Our target was a protein annotated as having a lysozyme inhibitor LprI-like N-terminal domain. The site was a largely helical surface, with charged and polar side chains interspersed among hydrophobic ones, and the binder was a nanobody of 116 residues. Every effect on binding that I describe, like every structure, came from computation rather than a laboratory test.

Here is the target sequence: MHHQPWIFGLAVTLLLGVGGGSSAARAAPLDCSHIELSEQVDRCAQQDKERADNALNQSYQALLERVHNLYPRSLLQEQEYLGKLKNAQRAWIKYRDSTCVLEAFEVAPGKPAHVTLINRCVTRLSNERSRYLEQLLPQ

And here is the starting nanobody: EVQLVESGGGLVQAGGSLGLSCSASGLSFGAFPSGWYRQAPGKQREFVARIARSGSTKYADTVKGRFTISRDNAKNTVYLQMNSLKPEDTAVYYCSSLWRYGVDYWGQGTLVTVSS

Structure prediction before any mutation:
Amino acid sequence: MHHQPWIFGLAVTLLLGVGGGSSAARAAPLDCSHIELSEQVDRCAQQDKERADNALNQSYQALLERVHNLYPRSLLQEQEYLGKLKNAQRAWIKYRDSTCVLEAFEVAPGKPAHVTLINRCVTRLSNERSRYLEQLLPQ
Amino acid sequence: EVQLVESGGGLVQAGGSLGLSCSASGLSFGAFPSGWYRQAPGKQREFVARIARSGSTKYADTVKGRFTISRDNAKNTVYLQMNSLKPEDTAVYYCSSLWRYGVDYWGQGTLVTVSS
């Protein structure tokens, strides 16, 4: 039985096997603080989404540690909190993904701008969720 | 794709010992809390042991002092050493991990039978 994870394609960033022996082979990684081309906008939105996804998971893992530490003698309270937390996160993932599909509606699927709208929406909502999780339980 | 696979279950006499293993692919146990649960026939699944990301452990009262959870990050494996087994420890044992926000992963389970 699989619990089917949503597939957020943490696409392996293709880095270079640069052996060309030309100056072009030394091109720097994408610099999102200085964007000059439209395709850089799209690539930066994807990086922002990946960064927000990682930050959200870090907030979630830190919260799990706080739950572990806060209920040292009441395993039942810990288990109840974790159950409610997991249910809330699953509901929120559905909300986020549906909302971002809605926000990208005006641009046809298959265009780079459609994916960029989704990535920006996912970034925004995931960062908001990270801040929410960070406020749960005493630090 | 994340998969958790338990092994080491079997038949053992009361008072005996048994070690369970849970191997993972698609996730790293060293970065996430993991644990063991068990389900006896006709009963609800119950918590057995958990190891936090920090390495701190917790146990159900019914197994404390007899069971030990541990983790080997190099082998990406979580273990449950079960000593002083009793017939009431008979159950299907499940490994789980809280790897991604809102998604937990479970193995298929391994049967442990403790005969009197």

I number both chains sequentially, without an antibody numbering scheme. In the starting model, the binder's CDR3 loop lay against the target's Asp53, Tyr60, Lys86 and Ile93, CDR2 faced Glu65, His68 and Glu78, and CDR1 met Gln61 and Leu64 between them. Each variant was compared with the parent sequence, meaning the best design up to that point.

With Ser54Arg and Tyr101Gln in place, predicted binding fell. In the parent, Ser54 of CDR2 hydrogen-bonded to the target's Glu65. Tyr101 of CDR3 hydrogen-bonded to the target's Asp53, Asn57 and Arg96 and lay against Leu56, Tyr60, Trp92 and Ile93. The variant could not be placed reliably on the target. Glutamine lacks the ring's broad surface, a plausible cause, though the arginine may have contributed.

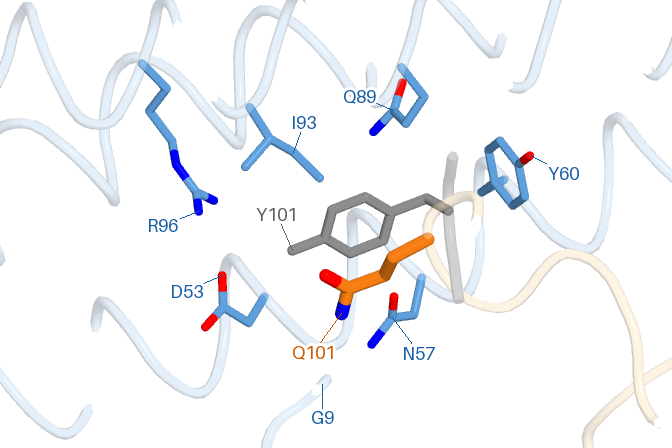
Tyr101Gln is shown with the old side chain gray, the new one orange and the target's residues blue, including Asp53, Tyr60, Ile93 and Arg96. In every panel, a dashed line is a polar contact in that particular model; the text follows the consensus of the predictions, so the two can differ.

Phe32Tyr with Asp104Glu weakened predicted binding. The binder's Phe32, in CDR1, had rested on the target's Gln61, while Asp104, in CDR3, formed salt bridges with Lys86 and Arg90. An added hydroxyl and an acid longer by one carbon sound mild, yet the binding mode became uncertain. The old contacts did not reveal which was responsible.

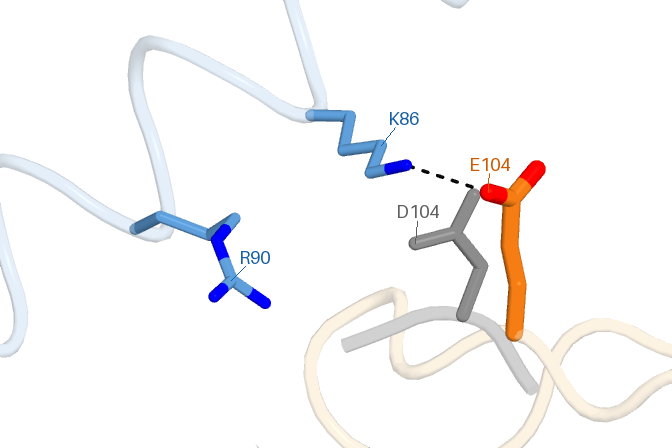
Asp104Glu is shown with the target's Lys86 and Arg90.

Following Lys58Glu and Tyr101Leu, the nanobody was expected to bind less tightly. Lys58 in CDR2 had paired with the target's Glu78 and hydrogen-bonded to the backbone of His68 and Tyr71. No dependable arrangement emerged for the variant. Glutamate would probably repel Glu78, and leucine could not supply the tyrosine's side-chain hydrogen bonds, so both were suspects.

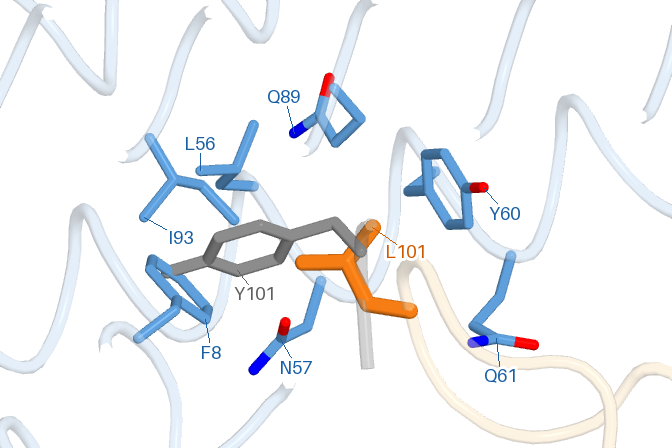
Tyr101Leu is shown with the target's Leu56, Asn57, Tyr60 and Ile93.

As for Arg50Gly with Ala52Asp, the model predicted looser binding. Both sat in CDR2, where Arg50 had made a salt bridge with the target's Glu78 and Ala52 had touched His68. The model could not settle on a complex. Removing a positive charge and adding a negative one likely suited this patch poorly, given the target's Glu65 and Glu78.

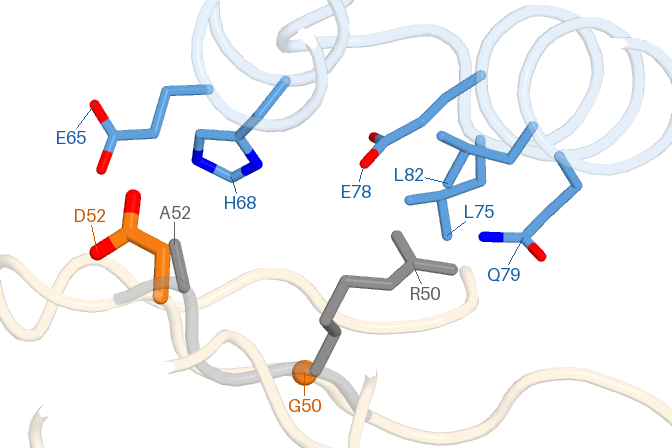
Ala52Asp and Arg50Gly are shown with the target's Glu65, His68 and Glu78.

The complex bearing Val103Ile was predicted to be about as tight as the parent's. Neither side chain at this CDR3 position kept steady contact with the target, which may be why the extra carbon mattered little. Nearby, the binder's Arg100 gained contact with the target's Asn57, while Leu98 and Tyr101 lost backbone hydrogen bonds to Gln61 and Asn57, respectively. The parent stayed unchanged.

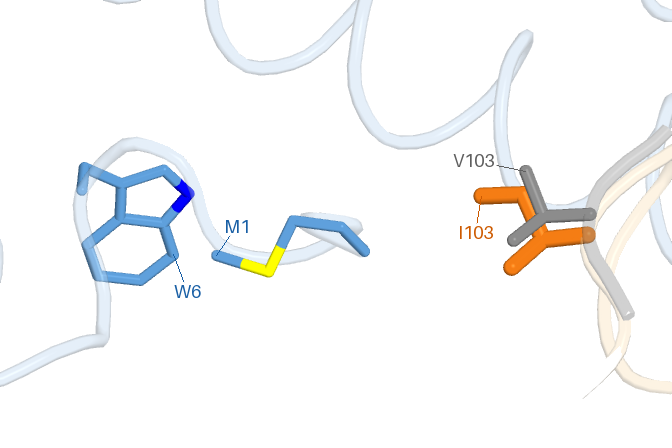
Val103Ile is shown with the target's Met1 and Trp6.

Let's talk about Trp99Glu with Tyr101Ile. The pair hurt predicted binding. The binder's Trp99, in CDR3, had only grazed the target's Asn57 and Gln61, so the loss of Tyr101's ring and hydroxyl offered the readier explanation. But the variant's placement was unreliable, and the tryptophan might also have supported the loop.

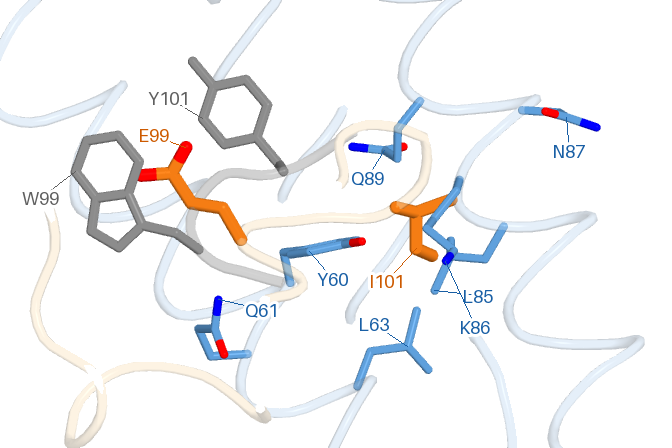
Tyr101Ile and Trp99Glu are laid onto the parent's pose, with the target's Tyr60, Gln61, Lys86 and Gln89.

With Phe32Glu and Trp99Ser, computed binding dropped. The binder's two aromatic residues had both been near the target's Gln61, Phe32 resting on it and Trp99 hardly reaching it. Such modest contacts did not explain why the model lost a clear binding mode. Perhaps two polar replacements left the neighbouring loops less well supported.

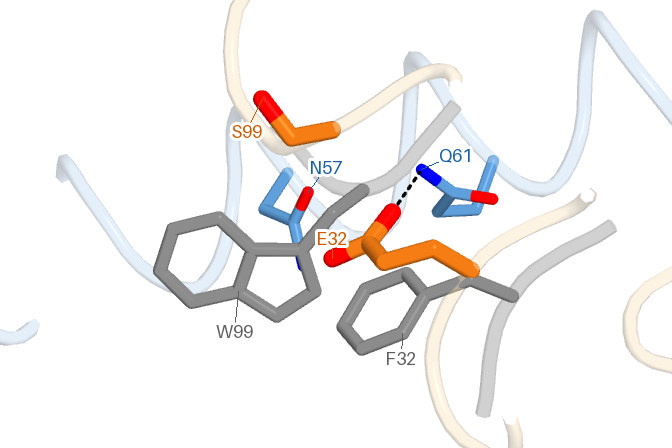
Phe32Glu and Trp99Ser are shown with the target's Asn57 and Gln61.

Arg100Tyr with Tyr101Phe reduced the predicted affinity. In the parent, both CDR3 residues engaged the target's Asp53, the arginine through a salt bridge and the tyrosine through a hydrogen bond. The variant kept a ring at 101 but had no convincing fit. Losing the charge, the hydroxyl or both could have accounted for that.

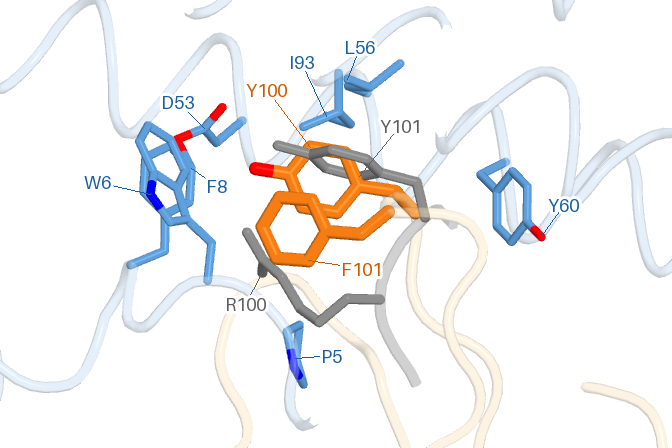
Tyr101Phe and Arg100Tyr are shown with the target's Asp53, Leu56, Tyr60 and Ile93.

Following Gly102Ala, the binder was predicted to hold the target less tightly. This CDR3 glycine had just brushed the target's Tyr60, Lys86, Gln89 and Arg90, yet adding one methyl group left the complex poorly defined. I would infer that space was short there, or that the loop needed a backbone shape most accessible to glycine.

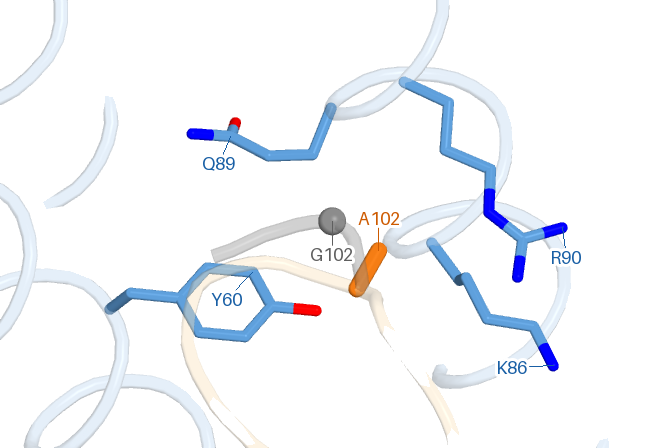
Gly102Ala is shown with the target's Tyr60, Lys86, Gln89 and Arg90.

For Ser54Asn with Asp104Tyr, the prediction was a looser hold. The binder's Ser54 had hydrogen-bonded to the target's Glu65, and Asp104 had paired with Lys86 and Arg90. No trustworthy complex came out. A bulky, neutral tyrosine could not reproduce those salt bridges, although the larger asparagine may also have fitted badly. The starting nanobody remained the parent.

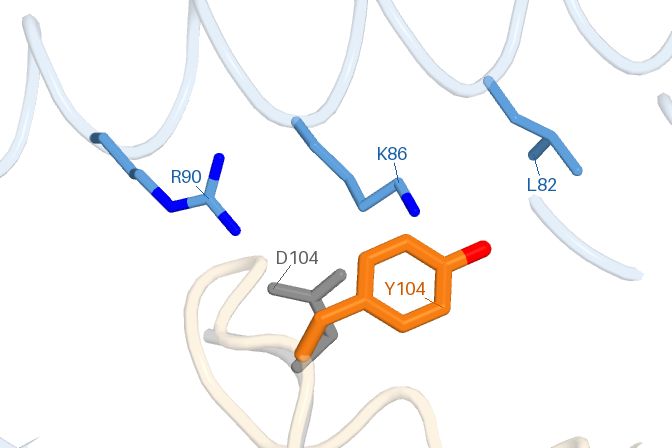
Asp104Tyr is laid onto the parent's pose, with the target's Leu82, Lys86 and Arg90.

The complex with Ala52Leu was likely tighter than the parent's, according to the model. In CDR2, alanine had touched only the target's His68, whereas leucine reached Glu65 too, apparently filling spare room. The binder's Pro33 gained contact with Gln61, and Ser54 added a backbone hydrogen bond to Glu65. In exchange, Ser56 lost its hydrogen bond to His68, and Asp104 no longer packed against Lys86. This variant became the parent sequence.

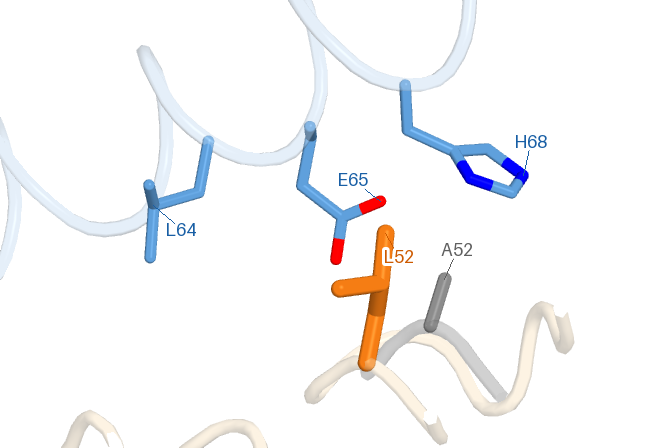
Ala52Leu is shown with the target's Leu64, Glu65 and His68.

Now consider Pro33Arg with Thr57Tyr. Together they harmed predicted binding. The binder's Pro33, in CDR1, had nestled against the target's Gln61 and Leu64, while Thr57, in CDR2, scarcely met His68. The variant's position was uncertain. A long, charged arginine seemed a poor substitute for a compact ring beside Leu64, but the tyrosine's part was unresolved.

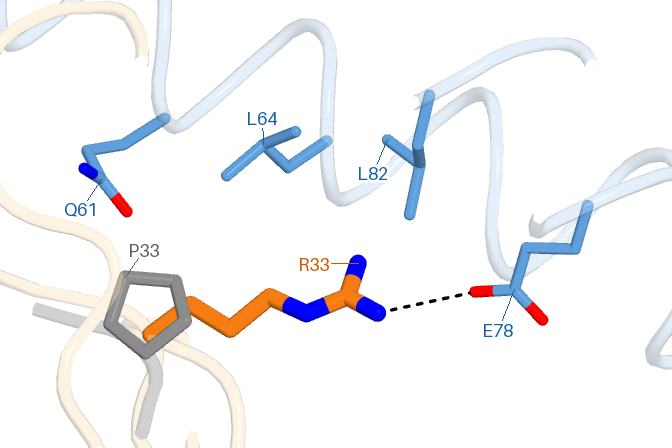
Pro33Arg is shown with the target's Gln61, Leu64, Glu78 and Leu82.

With Arg50Lys and Ser54Asp in place, modelled binding declined. The binder's Arg50 had paired with the target's Glu78, and Ser54 had bonded to Glu65 through both side chain and backbone. The model found no secure placement. Aspartate probably repelled Glu65, and lysine, though still positive, may have lacked arginine's reach.

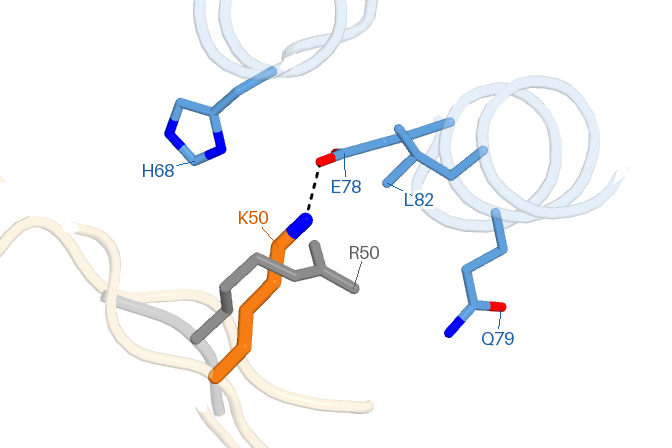
Arg50Lys is shown with the target's His68, Glu78, Gln79 and Leu82.

Pro33Arg with Leu52Gly greatly weakened predicted binding. The binder's Pro33 had covered the target's Gln61 and Leu64, and Leu52 had covered Glu65 and His68. No well-defined complex remained. The larger drop than with the earlier Pro33Arg pair was consistent with the leucine mattering, since glycine offered no side chain to pack.

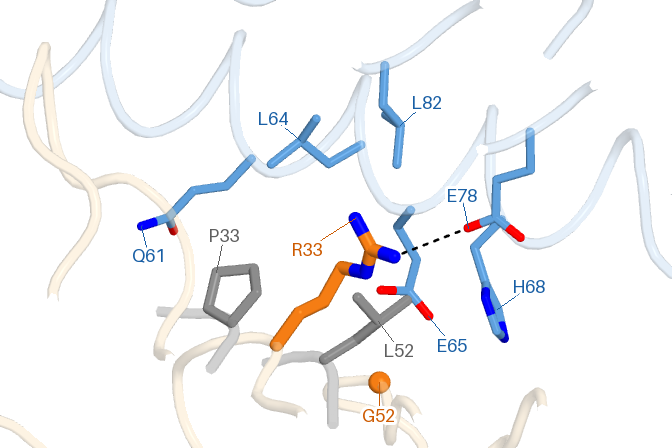
Pro33Arg and Leu52Gly are shown with the target's Gln61, Leu64, Glu65 and His68.

Following Tyr101Asp, the nanobody was expected to bind far less tightly. Here the tyrosine was replaced on its own, and the model could no longer place the binder with confidence. A short acid would presumably fail to cover the target's Leu56, Tyr60, Trp92 and Ile93, and would bring negative charge near Asp53, to which the tyrosine had hydrogen-bonded.

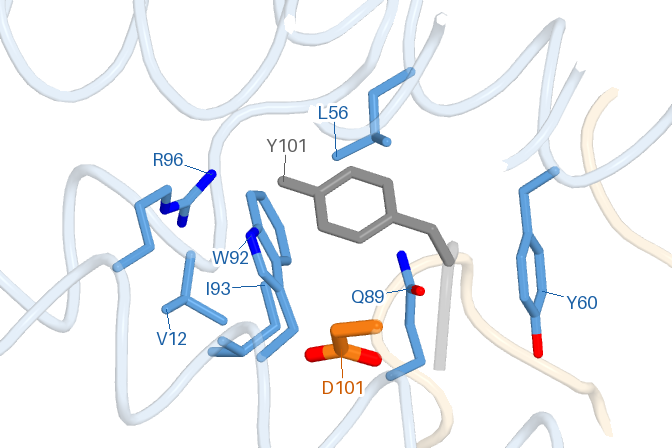
Tyr101Asp is shown with the target's Leu56, Tyr60, Trp92, Ile93 and Arg96.

As for Val103Glu, predicted binding was looser. The binder's valine had lightly touched the target's Ile93, and glutamate only skimmed Arg90, without a salt bridge. Two positions away, Tyr101 gained a hydrogen bond to the backbone of the target's Asp53, but lost its packing on Asn57 and Tyr60 and its bond to Arg96. Unlike isoleucine earlier, the charged replacement seemed to disturb the seating of that ring.

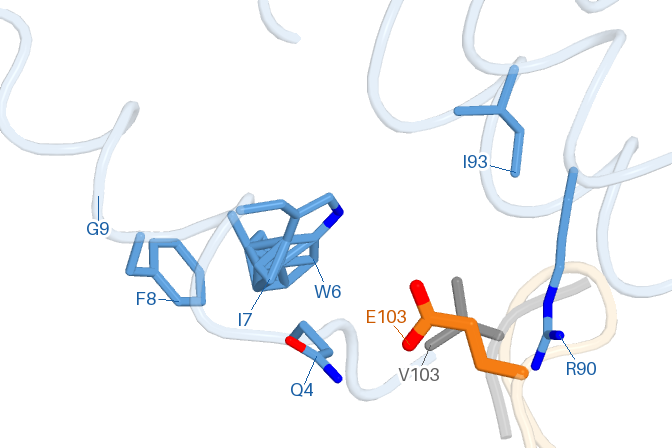
Val103Glu is shown with the target's Trp6, Phe8, Arg90 and Ile93.

The complex bearing Ser56Ala and Lys58Arg was predicted to be tighter than the parent's. In CDR2, alanine kept serine's contact with the target's His68. Arginine preserved lysine's salt bridge with Glu78, packing against Leu75 and bond to the His68 backbone, and added hydrogen bonds to the His68 side chain and Pro72 backbone. Its branched tip plausibly explained the gain, though neither replacement was tested alone. Both joined the parent sequence.

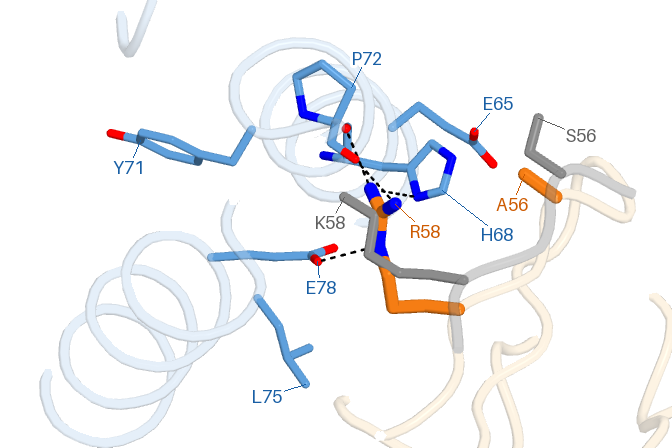
Lys58Arg and Ser56Ala are shown with the target's His68, Pro72, Leu75 and Glu78.

Let's turn to Phe32Leu with Arg100Lys. This pair helped predicted binding. The binder's residue 32 was only marginally in contact with the target by then, and leucine remained so at Gln61. Lys100 kept the salt bridge with the target's Asp53 and also packed against it. Elsewhere, the binder's Leu52 reached Leu64, and the backbones of Arg53 and Gly102 gained hydrogen bonds to Glu65 and Arg90, respectively. The loops may have seated more closely, but I could not credit either replacement separately. Both were kept.

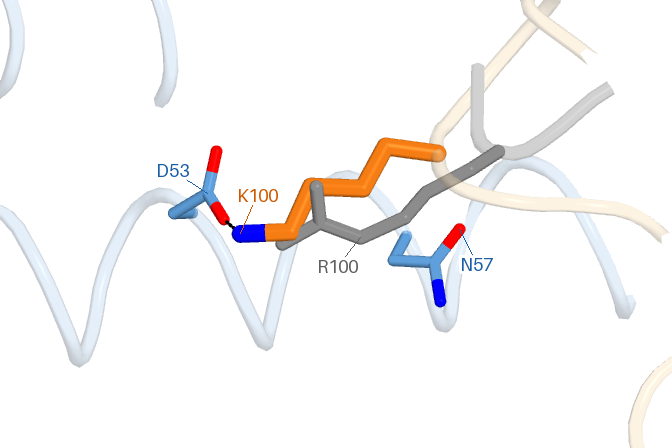
Arg100Lys is shown with the target's Asp53 and Asn57.

That variant was the best overall, carrying Phe32Leu, Ala52Leu, Ser56Ala, Lys58Arg and Arg100Lys. Its predicted binding was far better than the starting nanobody's, and its interface was modelled with confidence.

Here is its sequence: EVQLVESGGGLVQAGGSLGLSCSASGLSFGALPSGWYRQAPGKQREFVARILRSGATRYADTVKGRFTISRDNAKNTVYLQMNSLKPEDTAVYYCSSLWKYGVDYWGQGTLVTVSS

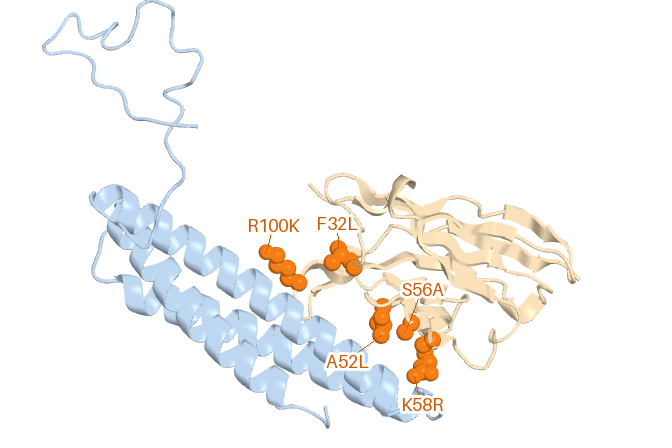
The whole final complex is shown with the target pale blue, the binder pale orange and the side chains that differ from the start as orange spheres.

So what did this target want from a binder? In CDR3, the predictions favored tyrosine at 101, with its ring against the target's Leu56, Tyr60, Trp92 and Ile93 and hydrogen bonds to Asp53 and Arg96. Around it they favored a positive residue at 100 for Asp53, glycine at 102, a hydrophobic residue at 103 and aspartate at 104 for Lys86.

In CDR2, they favored leucine at 52 against the target's Leu64, Glu65 and His68, serine at 54 for Glu65, a small residue at 56, and arginines at 50 and 58 facing Glu78. Proline at 33 in CDR1 covered Gln61 and Leu64. Many of these preferences rested on paired replacements and were less certain than those at 52, 101, 102 and 103.

The predictions argued against giving up the tyrosine, enlarging the glycine, putting an acid at 103 or adding acids near the target's Glu65 and Glu78. They favored keeping the existing charge pairs while adding packing and hydrogen bonds around the target's His68.